A phenylalanine on a target helix sat at the center of this site, with leucines and a valine nearby and charged side chains around them. The target was a type 11 methyltransferase from Flavobterium, or possibly one domain of it.

Here is the target sequence: MVFVFKTNIDSVSKVKKVTPKLNRLFPNSKWNFDLEDCDNILRFECKDDIIEKVIFLLKVIGFECEAL

And here is the starting minibinder, 93 residues long: NEIDRLLAEALETAKRVKSERVRSLFEFHGIIIGEVKAEGDSREIKEMLIRIFEFLHNNMSKIAKESRGRDKRLISKIARDNKRMAELTKALL

Folding the sequences together gives this model.
Amino acid sequence: MVFVFKTNIDSVSKVKKVTPKLNRLFPNSKWNFDLEDCDNILRFECKDDIIEKVIFLLKVIGFECEAL
Amino acid sequence: NEIDRLLAEALETAKRVKSERVRSLFEFHGIIIGEVKAEGDSREIKEMLIRIFEFLHNNMSKIAKESRGRDKRLISKIARDNKRMAELTKALL
């Protein structure tokens, strides 16, 4: 399944900040950021429904996150 | 302490929720809260925990409104536990 999020993660530095947590907490997923998109898209490929988990995690770290 | 007791009770209550999706989500919340608490007991950590507990109270209240029967009761209790934990943490500032 593919999940798409609008975020305010708009730089490589911010991507590097969240990368260790995303890899650790979602080890069976593939994800990437599209920083060329004005909505700073996070794309998640995962078997499980992870929408609420990703939103909670990003908000805890201090970012905004909205499922599309 | 009372916050730790409430957190443990909320996690036990979450195990009784029938919805696997909701159980898994609440377990994930517990893991993250535990990691934040392990960072220390500074004012900054307490303020972060307050924001987390308030977010979870609001989010779990929304999930409870979409739930039925026993799950609705259990999730509503966990939502109230989060509100109380936020209040107790504020009292420690």

That phenylalanine was target Phe56, and the binder met it with helices 2 and 3. Each design made one substitution in the binder and was compared with the parent, meaning the best design up to that point. All structures and effects came from computation, and none from experiment.

## Design 1: Phe26 to Met

The Phe26 to Met variant was predicted to bind the target worse. Neither side chain at this helix 2 position touched the target consistently. Elsewhere, binder Phe28 lost target Leu57 and binder Ile32 lost target Val60, so any effect was presumably indirect.

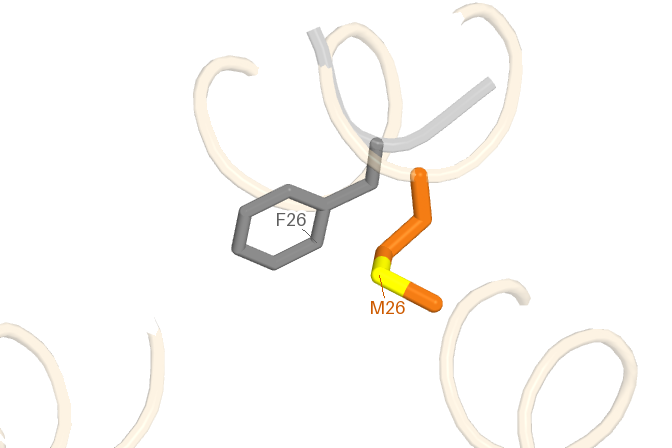
Binder Phe26 to Met, with the old side chain gray and the new one orange; target residues, blue in the close-ups, are too distant to appear here. Throughout, dashed lines are the polar contacts of just the one model drawn; the text goes by what most predictions agree on, which may be fewer bonds.

## Design 2: Ile32 to Trp

With Ile32 to Trp, predicted affinity was severely compromised. From helix 2, isoleucine had rested against target Leu25, Phe56 and Val60. Tryptophan added target Leu57, but binder Phe28 and Leu56 both came away from target Phe56, suggesting that the large ring displaced its neighbors.

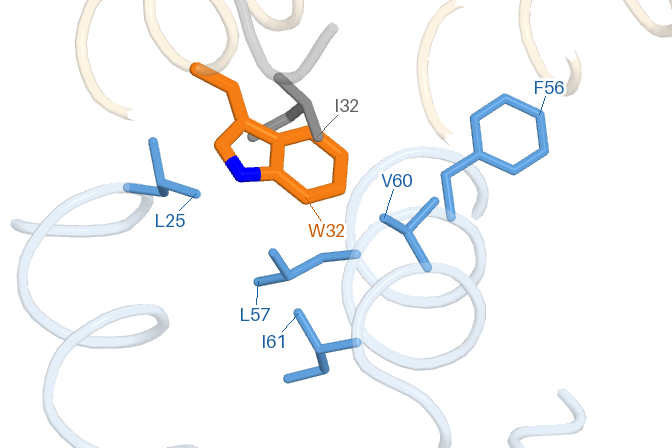
Binder Ile32 to Trp, with target Leu25, Phe56, Leu57, Val60 and Ile61.

## Design 3: Phe55 to Asp

Phe55 to Asp strongly disfavored complex formation in the model. This helix 3 ring had lain against target Phe56 and Lys59, and aspartate kept only the former. A short, charged side chain was probably poor cover for an aromatic ring and the hydrocarbon stem of a lysine.

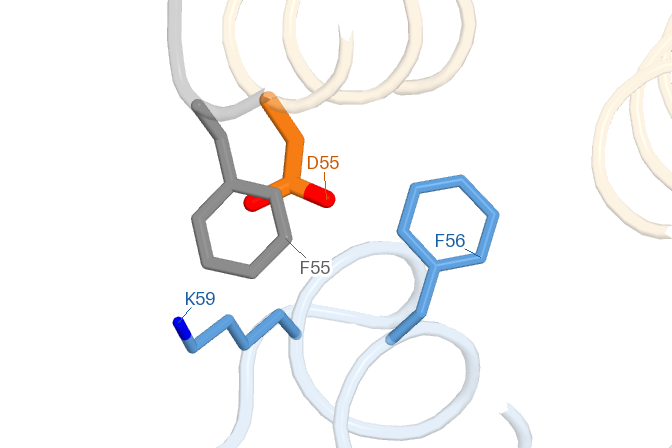
Binder Phe55 to Asp, with target Phe56 and Lys59.

## Design 4: Leu56 to Phe

The Leu56 to Phe variant was expected to bind far worse. Both side chains reached target Phe56 from helix 3, but binder Leu25, Phe28 and Ile32 each lost some packing. The rigid ring may have shifted how helix 2 sat.

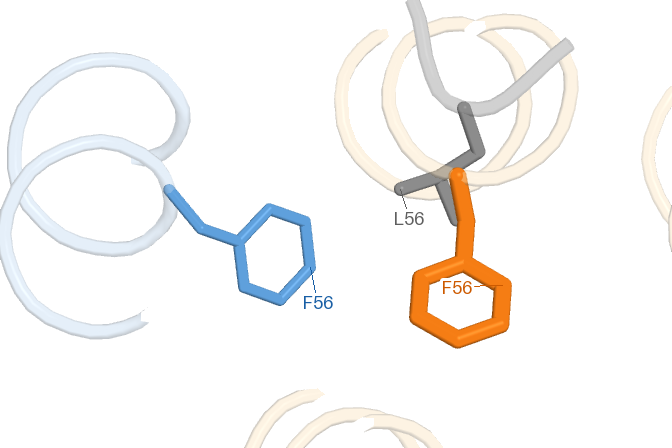
Binder Leu56 to Phe, beside target Phe56.

## Design 5: Leu56 to Met

For Leu56 to Met, computed affinity was compromised. Methionine, though hydrophobic, did not maintain leucine's contact with target Phe56. A flexible, unbranched chain perhaps filled that space less reliably.

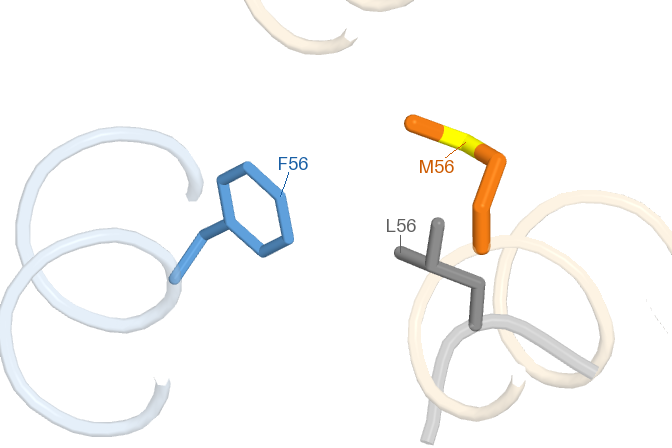
Binder Leu56 to Met, beside target Phe56.

## Design 6: Leu25 to Trp

Leu25 to Trp was predicted to weigh heavily against complex formation. This helix 2 leucine had leaned on target Glu52 and Lys53. The variant could not be placed on the target with confidence, so there were no trustworthy new contacts to explain the result.

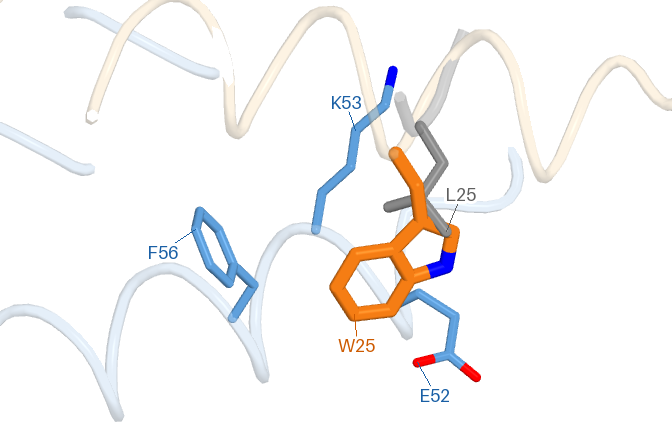
Binder Leu25 to Trp, overlaid on the parent's pose, with target Glu52, Lys53 and Phe56.

## Design 7: Glu35 to Tyr

The Glu35 to Tyr variant bound worse in the calculations. From helix 2, glutamate had formed a salt bridge with target Arg24. Tyrosine lay against the same arginine, but packing apparently did not make up for the lost charge pairing.

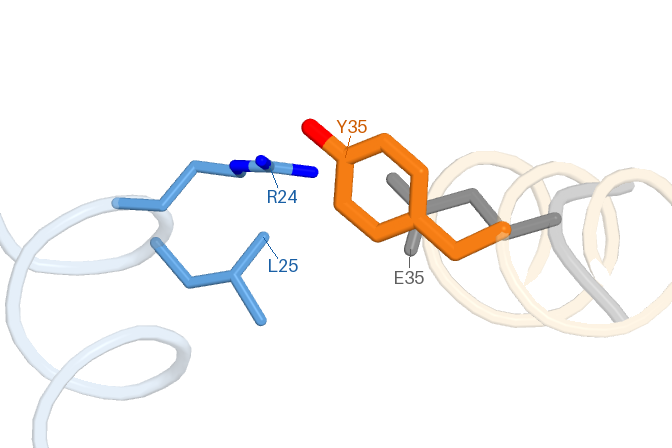
Binder Glu35 to Tyr, with target Arg24 and Leu25.

## Design 8: His29 to Ala

With His29 to Ala, predicted affinity improved. Alanine still touched target Phe56 from helix 2. Binder Arg51 gained hydrogen bonds to the backbone of target Lys59 and Val60, and binder Phe55 reached target Ile55, although binder Leu25 and Phe28 gave up some packing. The smaller side chain may have let the target's ring settle in. This design became the parent.

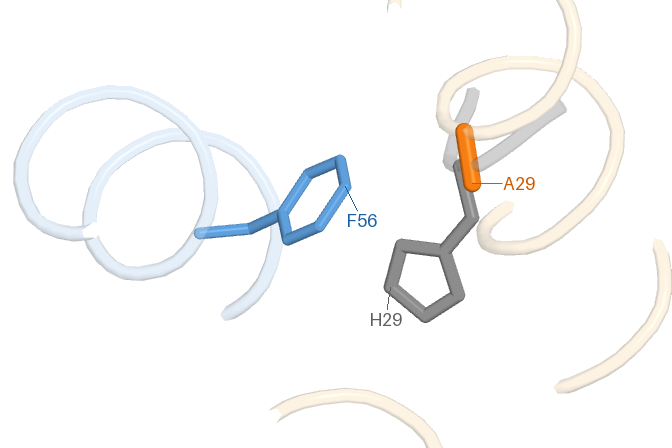
Binder His29 to Ala, beside target Phe56.

## Design 9: Phe28 to Val

Phe28 to Val strongly disfavored the modelled complex. This helix 2 ring had spanned target Leu25, Phe26, Lys53 and Phe56, whereas valine reached only target Lys53 and Phe56. It seemed too short to cover that largely hydrophobic patch.

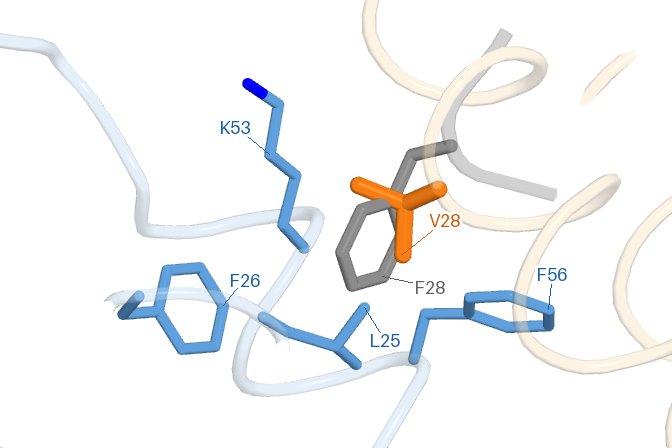
Binder Phe28 to Val, with target Leu25, Phe26, Lys53 and Phe56.

## Design 10: Leu56 to Tyr

The Leu56 to Tyr variant was predicted to bind much worse. Tyrosine kept the contact with target Phe56, but binder Ala29 lost that ring and binder Phe55 lost target Ile55. Together with phenylalanine and methionine, this suggested that the position suited leucine's compact, branched shape.

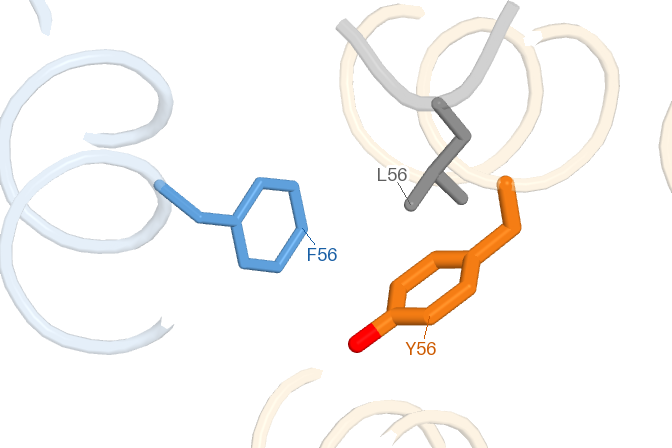
Binder Leu56 to Tyr, beside target Phe56.

## Design 11: Ile32 to Val

For Ile32 to Val, computed affinity improved. Valine, one carbon smaller, still met target Leu25 and Phe56, while binder Glu39 gained a salt bridge with target Lys21 and binder Arg51 settled against target Val60. Given the tryptophan result, less bulk here probably allowed a closer fit. Val32 joined Ala29 in the parent.

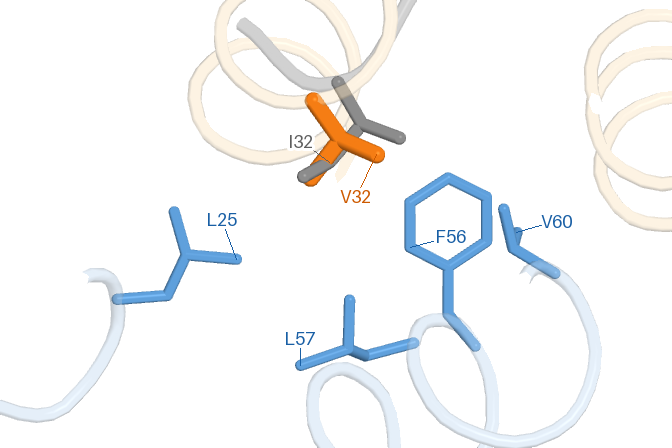
Binder Ile32 to Val, with target Leu25, Phe56, Leu57 and Val60.

## Design 12: Arg51 to Phe

Arg51 to Phe was expected to disfavor complex formation sharply. From helix 3, arginine had hydrogen-bonded to the backbone of target Lys59 and Val60 and touched target Val60 and Gly62. Phenylalanine packed against target Lys59 and Val60, but its ring cannot donate those hydrogen bonds, which plausibly explained the drop.

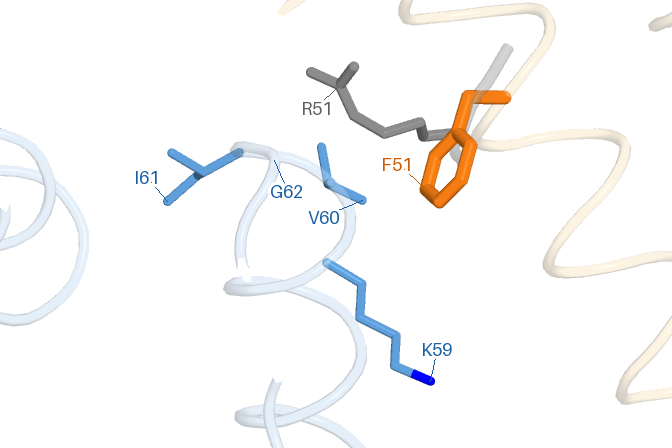
Binder Arg51 to Phe, with target Lys59, Val60, Ile61 and Gly62.

## Design 13: Phe26 to Met

On the current parent, the Phe26 to Met variant was predicted to bind about as well. Again, neither side chain had a lasting contact with the target, and the contacts did not explain why the earlier penalty had vanished. The parent kept Phe26.

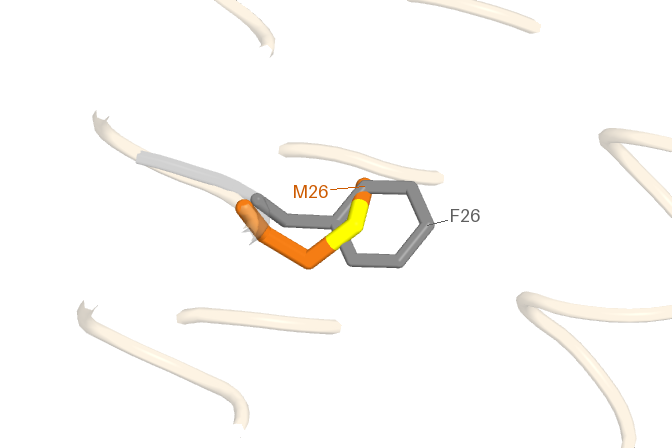
Binder Phe26 to Met, with no target residue near enough to draw.

## Design 14: Ala29 to Ile

With Ala29 to Ile, modelled affinity was badly compromised. Isoleucine still touched target Phe56, but binder Phe55 lost target Ile55 and Lys59, and binder Arg21 stopped packing against target Glu52. The added bulk may have wedged the surfaces apart.

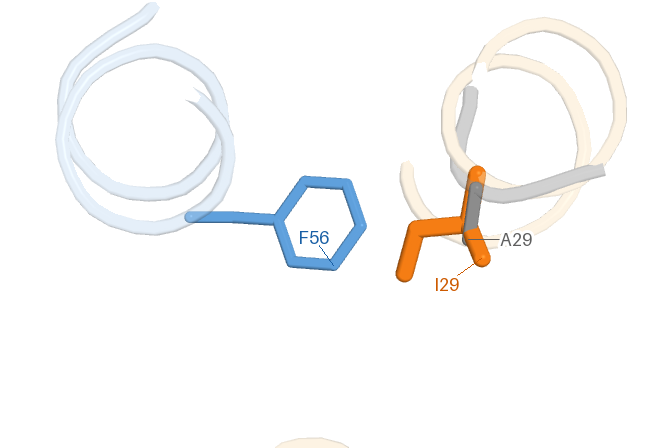
Binder Ala29 to Ile, beside target Phe56.

## Design 15: Glu35 to Lys

Glu35 to Lys likely disfavored complex formation, according to the prediction. It replaced the salt bridge to target Arg24 with a positive charge beside that arginine, and the bridge from binder Glu39 to target Lys21 also disappeared. As with tyrosine, losing the acid seemed costly, here probably with repulsion added.

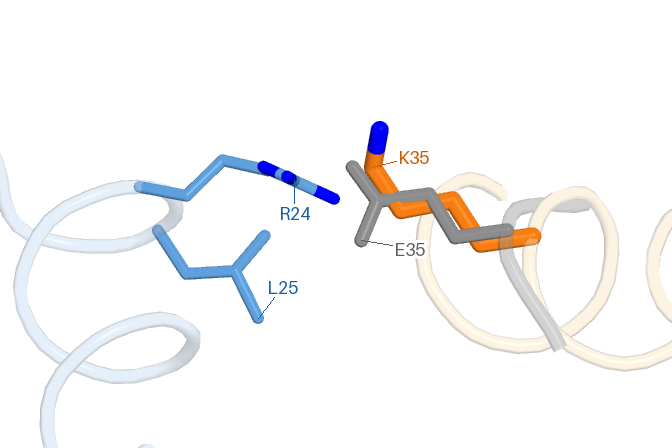
Binder Glu35 to Lys, with target Arg24 and Leu25.

## Design 16: Ala29 to Leu

The Ala29 to Leu variant was computed to bind far worse. Contact with target Phe56 survived, but binder Arg21, Arg51 and Phe55 all lost packing. Histidine, isoleucine and leucine had each fared worse than alanine, pointing to size as the likely constraint.

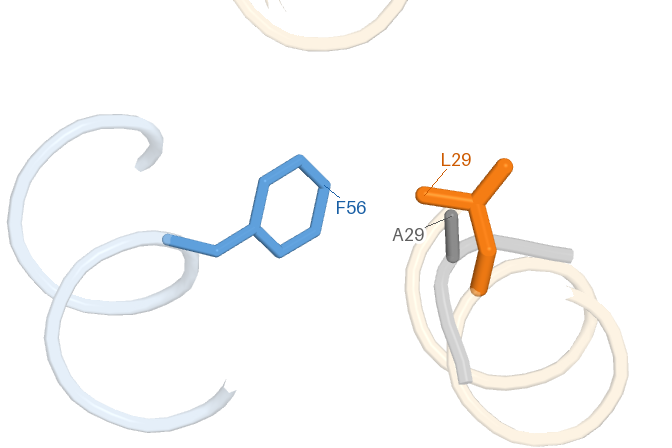
Binder Ala29 to Leu, beside target Phe56.

## Design 17: Ile52 to Ala

For Ile52 to Ala, predicted affinity improved. At this helix 3 position, alanine kept target Phe56 and gave up target Val60. Meanwhile, binder Phe28 and Val32 reached target Leu57, and binder Asn59 gained a hydrogen bond to target Glu52. Trimming the side chain perhaps let both helices sit closer, and the substitution was kept.

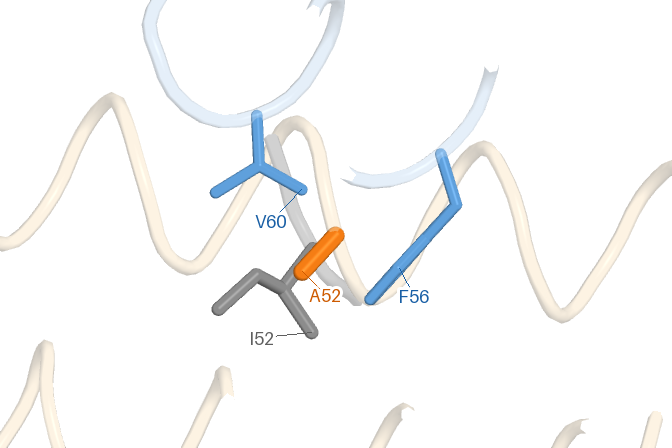
Binder Ile52 to Ala, with target Phe56 and Val60.

## What the predictions favored

The best design of the series combined His29 to Ala, Ile32 to Val and Ile52 to Ala. It was predicted to bind far better than the start, and its interface was modelled with confidence.

Here is its sequence: NEIDRLLAEALETAKRVKSERVRSLFEFAGIVIGEVKAEGDSREIKEMLIRAFEFLHNNMSKIAKESRGRDKRLISKIARDNKRMAELTKALL

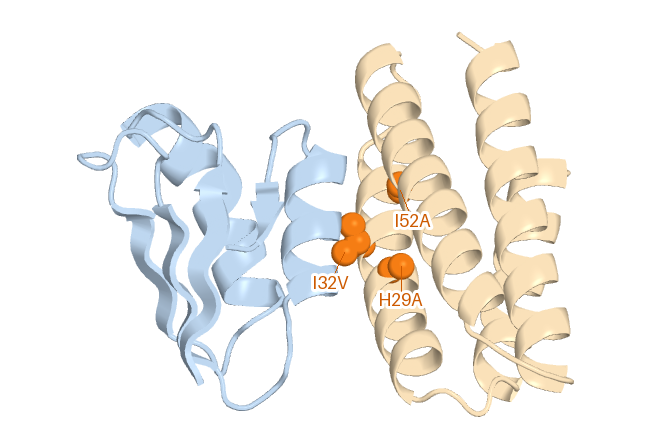
The final complex, with the target pale blue, the binder pale orange and the side chains that differ from the start as orange spheres.

So what did this target want from a binder? The predictions favored small hydrophobic side chains facing target Phe56, with alanine at binder positions 29 and 52 and valine at 32. Around those, they favored larger ones: binder Phe28 across the hydrophobic patch, Phe55 along the target helix, and Leu56 against the central ring.

At the edges, they favored an acid at binder position 35 for target Arg24, and arginine at 51 for the backbone of target Lys59 and Val60. The final model also paired binder Arg21 and Asn59 with target Glu52, binder Ser24 with target Lys53, and binder Glu39 with target Lys21, though no substitution tested those positions.

The things to avoid in the binder, by these predictions, were bulk at 29 or 32, tryptophan at 25, an aromatic ring or methionine at 56, and loss of either the rings at 28 and 55 or the polar partners at 35 and 51.